# A minibinder against a bacterial cytoplasmic protein

Target, a bacterial cytoplasmic protein: MTLPKPEFILNRLNHSSFRSRFTLKEKELSYFQQQGMEKIISHGKDFIAQRLAPAEPKNDGKQTPWKGHPIFIAQHATATCCRGCLEKWYKIPKKQPLTQEEQTYILSVIQAWLTQDLQKHQ

Starting minibinder: GFAALTDDELLTLMVAAGHRMADLEANGTPEEQARYMAFVNRLFDYAGERFPDAYDIKGLKFRYFQ

The two are predicted to dock like this:
Amino acid sequence: MTLPKPEFILNRLNHSSFRSRFTLKEKELSYFQQQGMEKIISHGKDFIAQRLAPAEPKNDGKQTPWKGHPIFIAQHATATCCRGCLEKWYKIPKKQPLTQEEQTYILSVIQAWLTQDLQKHQ
Amino acid sequence: GFAALTDDELLTLMVAAGHRMADLEANGTPEEQARYMAFVNRLFDYAGERFPDAYDIKGLKFRYFQ
């Protein structure tokens, strides 16, 4: 309910030099193109549920790899990579499990970013 | 340099650098932002070469090359 439309948050992220650094390249781009959006988002659902959603994620701050899957790249680009970033950028509180609504919203932002980034590669 | 860092030290530095850069984007001067972003770019470029494969150092394995 208080979560911003993905369009608005992507615009804020575009003003961040750090977040703008992340883009699909080489192996991650090829994998995304090979697998397609539906499959990649299904992987993302599992990653978010297992790695981010717990109230106190294991290895908080380091649980999202910097490379190795298109979802990981998207998470760093959208600041959905750790609970601290979720609190700062999305006002989603730490120390509570992510609700299903929050998880679905995070995936919608990730999908919007992936769609946008793919267009940059044609 | 970065080559002297263990994998865990490098990953920790990358997290800290990302948080520091976010703080500077909110609270720093344009000069502070530009200087620190140059450091971030060197760190992350180095890390990209050091970690060429599709999984993180902490034991996540995701095999997408098959």

All structures and binding effects described here were computed, not measured.

## The two helices and the target surface around F18

The first mutant changed the binder from G to P at position 18 and P to D at position 52, and predicted binding was greatly reduced. In the starting design, G18 had only grazed target F18, and P52 target K27 and K67. The mutant could not be placed reliably on the target. Proline may have distorted helix 1, although neither replacement was tested alone.

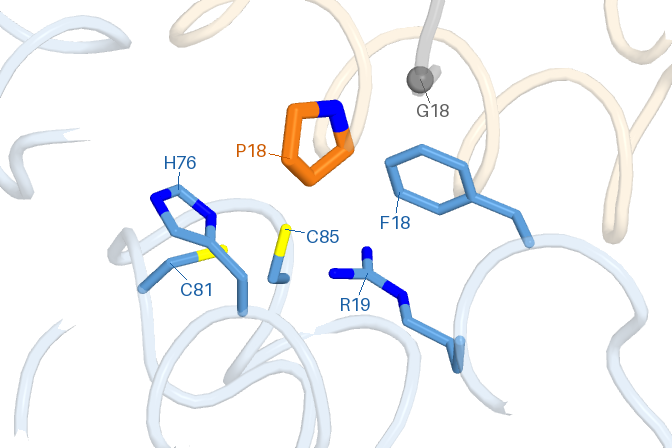
G to P at binder position 18 near target F18 and R19, with the old side chain gray, the new one orange and target residues blue. Throughout, dashed lines are the polar contacts of just the one model drawn; only those that persist from model to model count as bonds in the text.

With A to E at position 22 and K to E at position 58, predicted affinity increased sharply. In helix 1, A22 had scarcely reached target K88, whereas E22 formed salt bridges with target R19 and K88 and both packed against and hydrogen-bonded to target W89. In the binder's loop, K58 had sat near the like charge of target K62, and E58 instead hydrogen-bonded to target N59. Both replacements plausibly suited this basic surface, and the mutant became the reference.

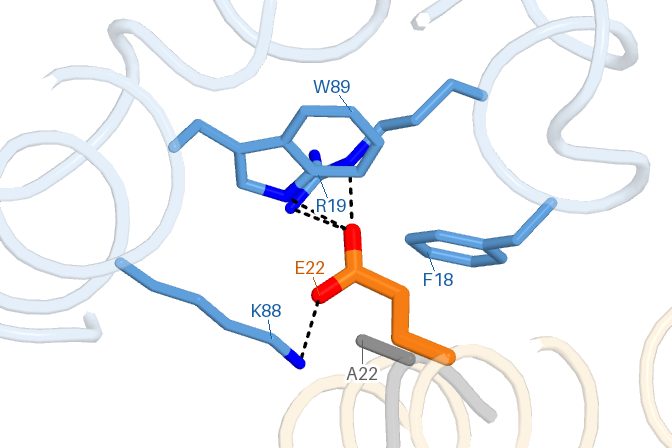
A to E at binder position 22, with target R19, K88 and W89.

Combining F to N at position 44 with D to V at position 56 was predicted to be severely damaging. F44, in helix 2, had packed against target F18, R21, F22 and W66, while D56 had only brushed target R51. No dependable complex emerged, perhaps because a small polar amide could not fill the ring's largely aromatic site.

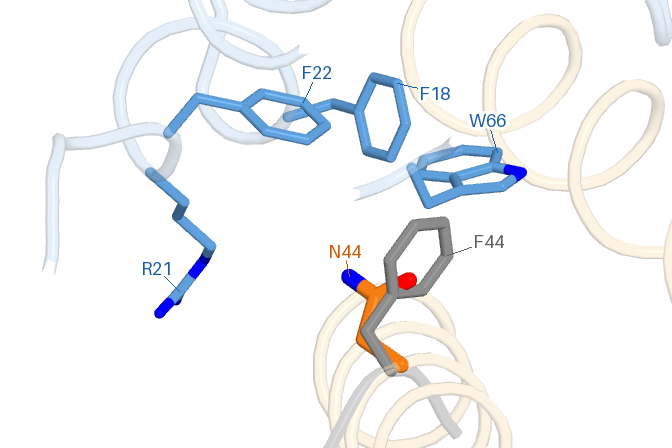
F to N at binder position 44, with target F18, R21, F22 and W66.

The next mutant carried V to A at position 15, G to P at 18, E to D at 22 and F to R at 65. Its predicted binding was much reduced. The shorter D22 retained the salt bridge to target K88 but lost the one to R19 and the hydrogen bond to W89. P18 pressed on target F18, and binder E25 lost hydrogen bonds to target S16 and F18. A15 remained peripheral, and R65 traded packing on target K27 for a backbone hydrogen bond with Y31.

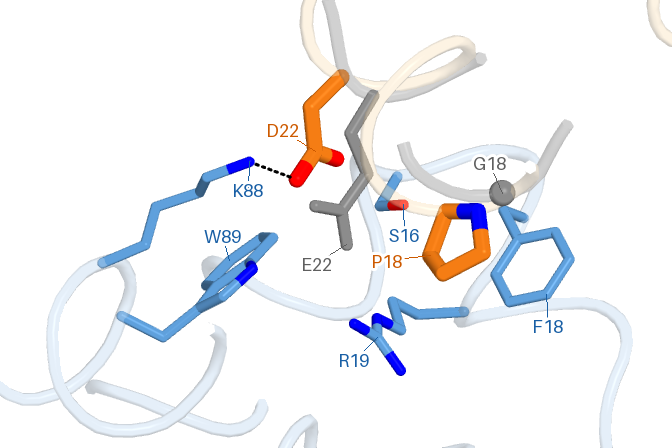
E to D at binder position 22 and G to P at 18, with target S16, F18, R19, K88 and W89.

Predicted affinity also decreased with E to T at position 22 and F to A at position 65. T22 packed on target K88 but, being short and neutral, made neither of the salt bridges. A65 gave up the contact with target K27, the binder shifted, and its G48 lost a backbone hydrogen bond to target K67.

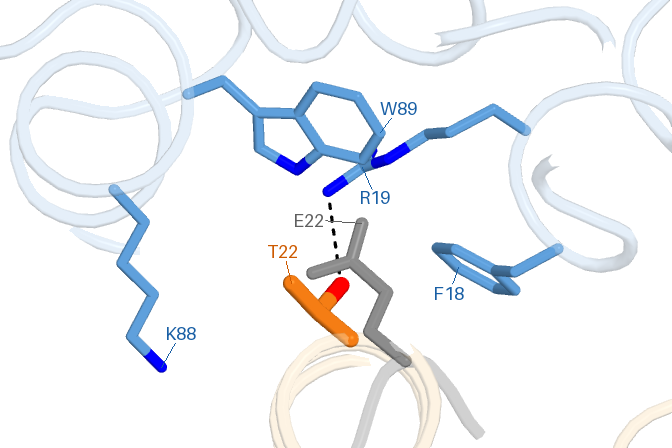
E to T at binder position 22, with target R19, K88 and W89.

Together, D to Q at position 23, F to V at 44, F to H at 62 and F to S at 65 were predicted to be highly damaging. They removed an acid paired with target K88, the ring lying against target F22 and W66, and the ring on target K27. Binder F62 had made no lasting contact. The mutant had no well-defined binding position, so the individual effects could not be separated.

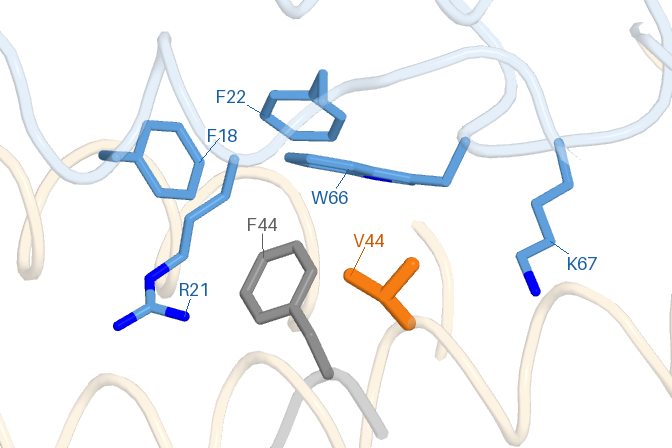
F to V at binder position 44, with target F18, R21, F22 and W66.

For E to R at position 25 with D to E at position 45, predicted binding was greatly reduced. Binder E25 had hydrogen-bonded to target S16 and to the backbone of S17 and F18, and D45 had paired with target R21. The complex could no longer be modelled with confidence. Exposed backbone NH groups near the start of a helix favor acceptors such as a carboxylate, a role that arginine probably could not fill.

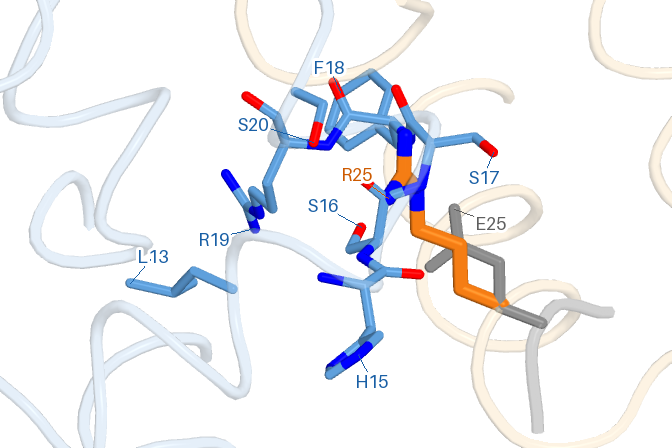
E to R at binder position 25, with the mutant laid onto the reference pose beside target S16, S17 and F18.

A large decrease in predicted affinity followed M to Q at position 37, F to M at 44, F to L at 51 and I to V at 57. M37 had packed on target S17, F18 and R21, but Q37 only hydrogen-bonded to S17. M44 reached target R21, F22 and W66 but not F18. L51 preserved the backbone hydrogen bond to target K67, and V57 lost a marginal contact. Losing two side chains from target F18 may have outweighed new contacts by binder E25 and D53.

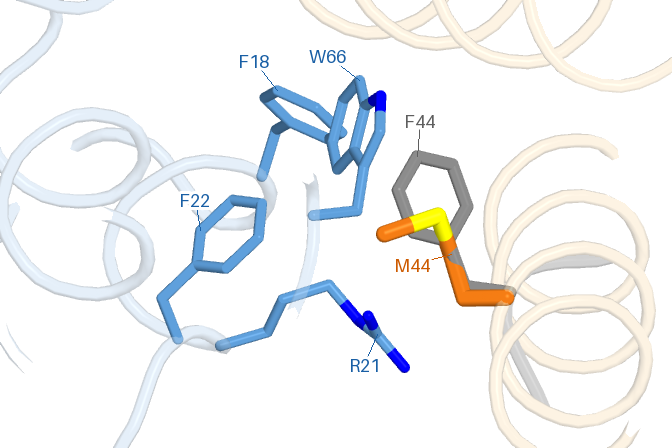
F to M at binder position 44, with target F18, R21, F22 and W66.

The combination of E to R at position 22, F to L at 44, F to Y at 51 and F to Y at 62 was predicted to be very damaging. No reliable placement was found. Likely causes were a positive charge where E22 had bridged target R19 and K88, and the loss of the F44 ring. Binder F51 had bonded to target K67 through the backbone, and F62 had lacked a steady partner.

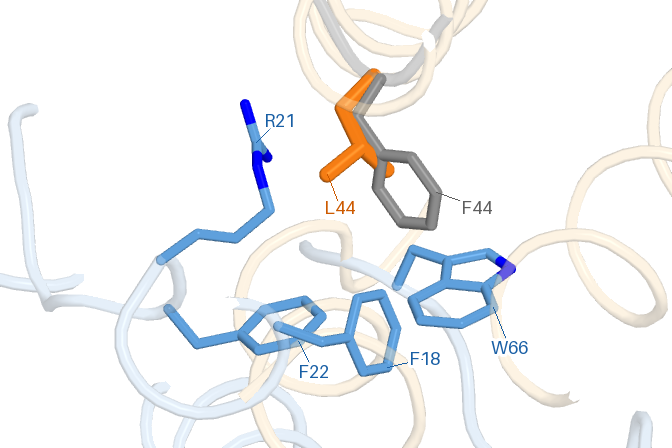
F to L at binder position 44, with the mutant laid onto the reference pose beside target F18, R21, F22 and W66.

## The end of helix 2 and target K67

Predicted binding was improved by G to D at position 48 together with P to E at position 52. D48 kept the backbone hydrogen bond to target K67 and added a salt bridge with it, while E52 lay loosely near target K27 and K67. As the binder shifted, its I57 came to pack on target Y31 and its F51 lost a hydrogen bond to K67. Extra negative charge probably complemented these lysines. This mutant became the reference.

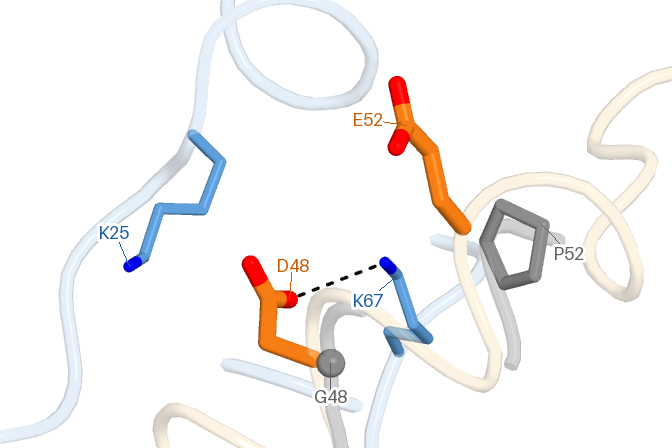
G to D at binder position 48 and P to E at 52, with target K25 and K67.

## The binder's loop and helix 1

With G to N at position 18 and I to T at position 57, predicted affinity decreased. N18 packed on target F18, which glycine had hardly met, and the smaller, more polar T57 no longer rested on target Y31. Either crowding or lost hydrophobic contact could have been responsible.

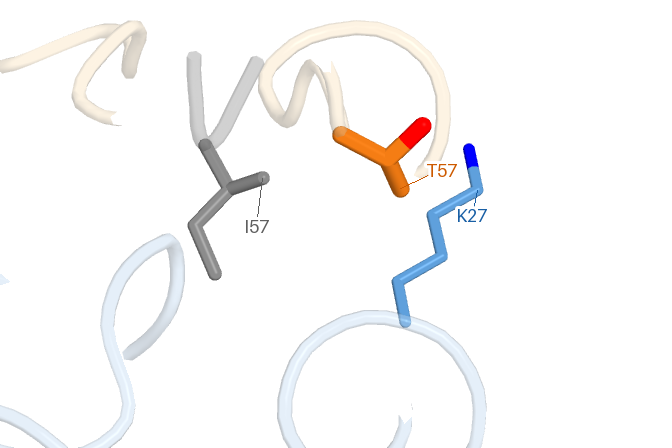
I to T at binder position 57, with the reference laid onto the mutant's pose near target K27.

Replacing M with L at position 14 and E with Q at position 52 greatly reduced predicted binding. Local contacts did little to explain this, since L14 still packed on target W66 and Q52 still skirted target K27 and K67. Elsewhere, binder L11 and H19 gained contacts, but D8 and T12 lost their bonds to target K62, and E25 its hydrogen bond to target S16.

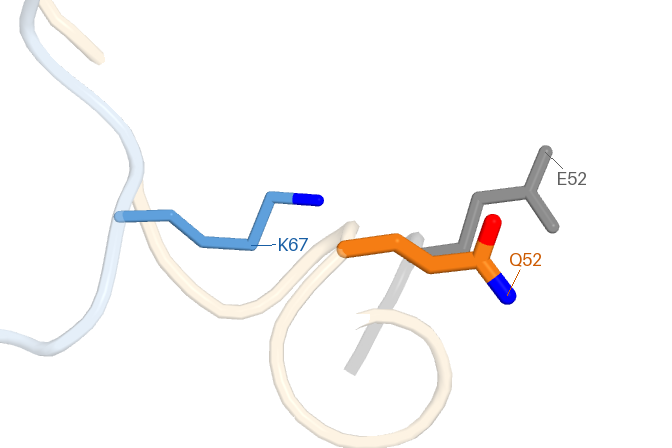
E to Q at binder position 52, with target K67.

A mutant with L to D at position 11, E to K at 25, M to Q at 37 and I to L at 57 was predicted to be severely impaired, and its position on the target was uncertain. Lysine could not accept the hydrogen bonds that E25 had received around target S16. The other replacements put a charge beside target W66, removed the methionine on target F18 and reshaped the side chain that had met target Y31.

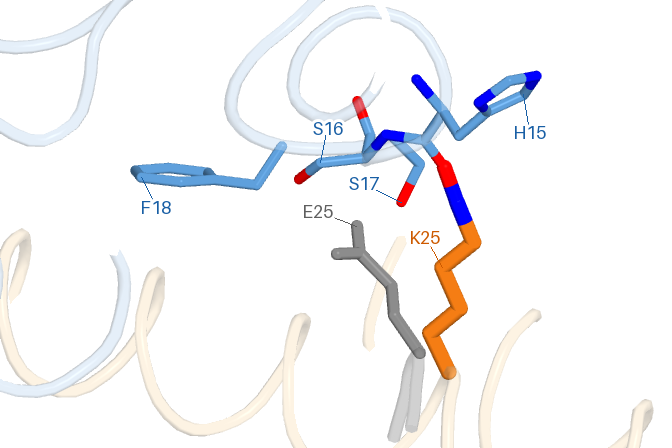
E to K at binder position 25, with target S16, S17 and F18.

Predicted affinity decreased steeply with G to A at position 18, E to K at 22, E to D at 25 and F to K at 65. K22 brought a like charge close to target R19 in place of the salt bridges. D25 still bonded to target S16 but, presumably too short, missed the backbone of S17 and F18. A18 packed on target F18 and W66, and K65 lost the packing that F65 had by then made on target D46 and F47. The binder moved, gaining some loop contacts while its D8 and T12 released target K62.

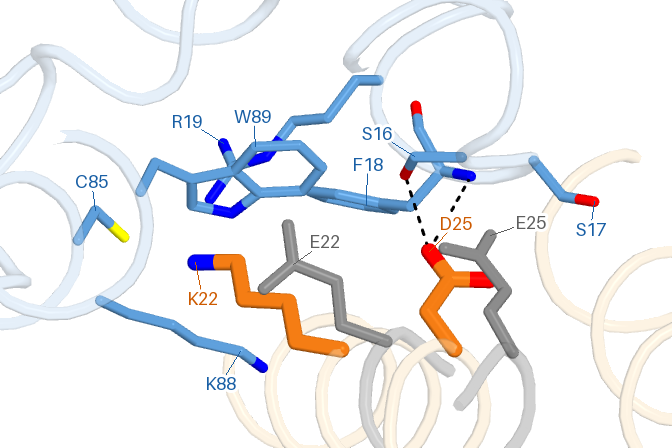
E to K at binder position 22 and E to D at 25, with target S16, S17, F18, R19 and K88.

The set of D to E at position 23, E to R at 49, F to I at 51 and G to N at 59 was predicted to be advantageous. I51 restored the backbone hydrogen bond to target K67. Nearby, binder D53 gained a salt bridge with K67 and packing on target G68, and binder A54 settled on target P65. E23 gave up the salt bridge to target K88, and R49 and N59 made no persistent contact. The loop appeared better seated, though no single replacement could be credited. All four passed into the new reference.

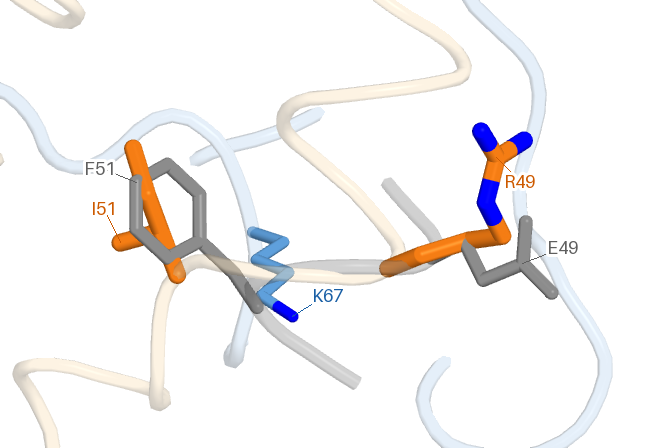
F to I at binder position 51 and E to R at 49, with target K67.

Predicted binding was reduced by E to Q at position 25 with F to I at position 65. Q25 still packed on target S16 and hydrogen-bonded to H15 and S17, but no longer to S16 or the F18 backbone. Binder E22 also lost packing on target K88. Position 65 had no steady contact before or after, suggesting that the neutral amide was a poorer partner than the carboxylate.

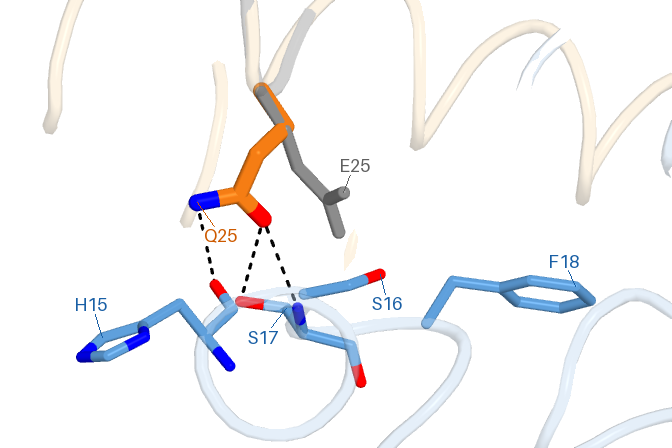
E to Q at binder position 25, with target H15, S16, S17 and F18.

## The aromatic contacts and the edge of the interface

G to A at position 18, F to I at 44, Y to E at 55 and F to I at 65 together caused a large decrease in predicted affinity. I44 met target F18 and R21 but not F22 or W66. E55 abandoned the packing of Y55 on target F47, H69 and F72. A18 contacted target F18, I65 remained free, and the binder shifted. Stripping rings from two aromatic patches was the likeliest cause.

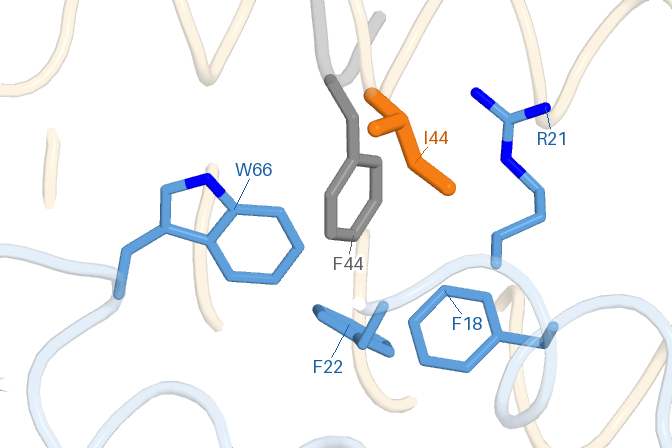
F to I at binder position 44, with target F18, R21, F22 and W66.

The mutant with V to A at position 15, M to F at 21, E to S at 25 and I to H at 51 had greatly reduced predicted binding. It yielded no trustworthy complex. Serine may have been too short for the hydrogen bonds of E25, and phenylalanine too rigid where M21 had lain on target F18. Binder V15 had been at the fringe, and I51 had bonded to target K67.

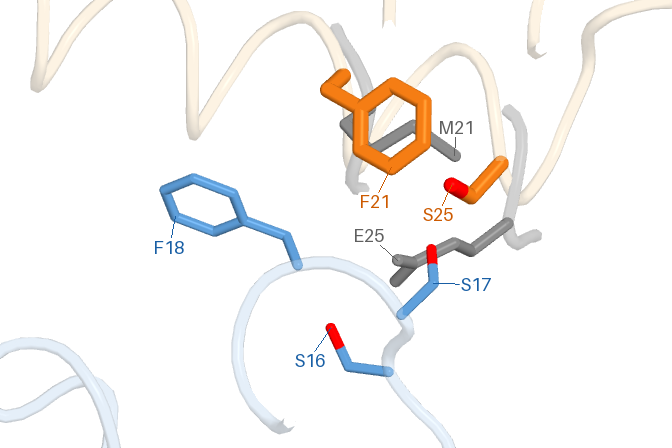
E to S at binder position 25 and M to F at 21, with target S16, S17 and F18.

V to T at position 40 with D to S at position 53 was predicted to be damaging. T40 still packed on target F18, though with a more polar side chain. S53 lost the salt bridges to target K27 and K67 and only grazed G68, while several other loop contacts rearranged. The missing charge plausibly contributed.

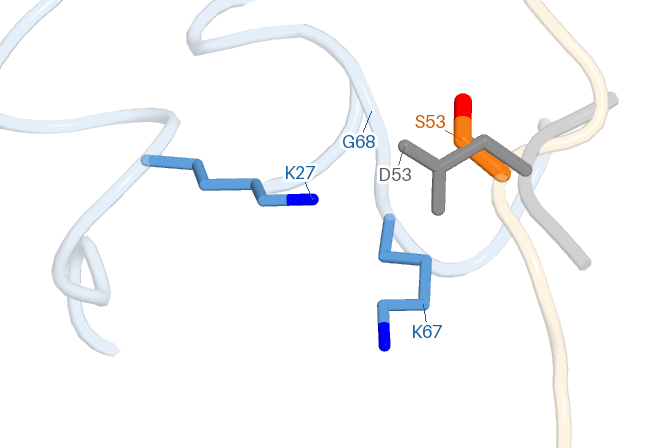
D to S at binder position 53, with target K27, K67 and G68.

## The whole interface

The best design, with a confidently modelled interface and far better predicted binding than the start, carried E22, E23, D48, R49, I51, E52, E58 and N59.

Final minibinder: GFAALTDDELLTLMVAAGHRMEELEANGTPEEQARYMAFVNRLFDYADRRIEDAYDIENLKFRYFQ

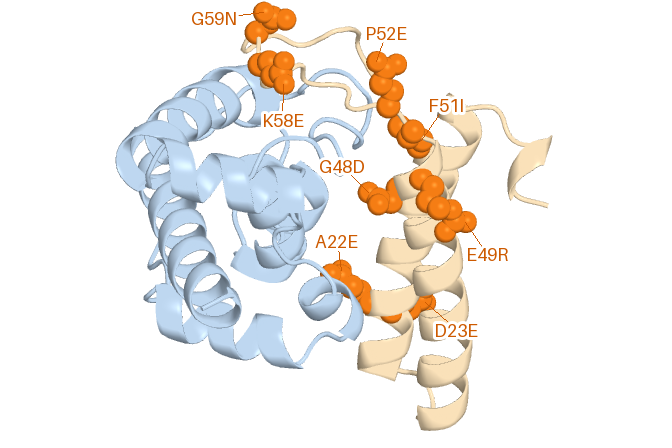
The final complex, with the target pale blue, the binder pale orange and side chains that differ from the start shown as orange spheres.

Because replacements always came in groups, preferences at single positions remained inferences. The predictions favored a hydrophobic center: binder F44 against target F18, R21, F22 and W66, supported by M21, M37 and V40 on target F18 and M14 on target W66. In the binder's loop, Y55, I57 and F62 covered a second patch that included target Y31, F47, H69 and F72.

Around these patches, the predictions favored acids. Glutamate had the reach and charge needed at binder position 22, facing target R19, K88 and W89, and at position 25, facing target S16 to F18. Binder D8 paired with target K62, D45 with R21, D48 with K25 in the final model, and D53 with K27 and K67. Predicted binding suffered in every mutant that replaced F44, shortened, neutralized or reversed the acid at 22 or 25, or put a larger residue in place of G18.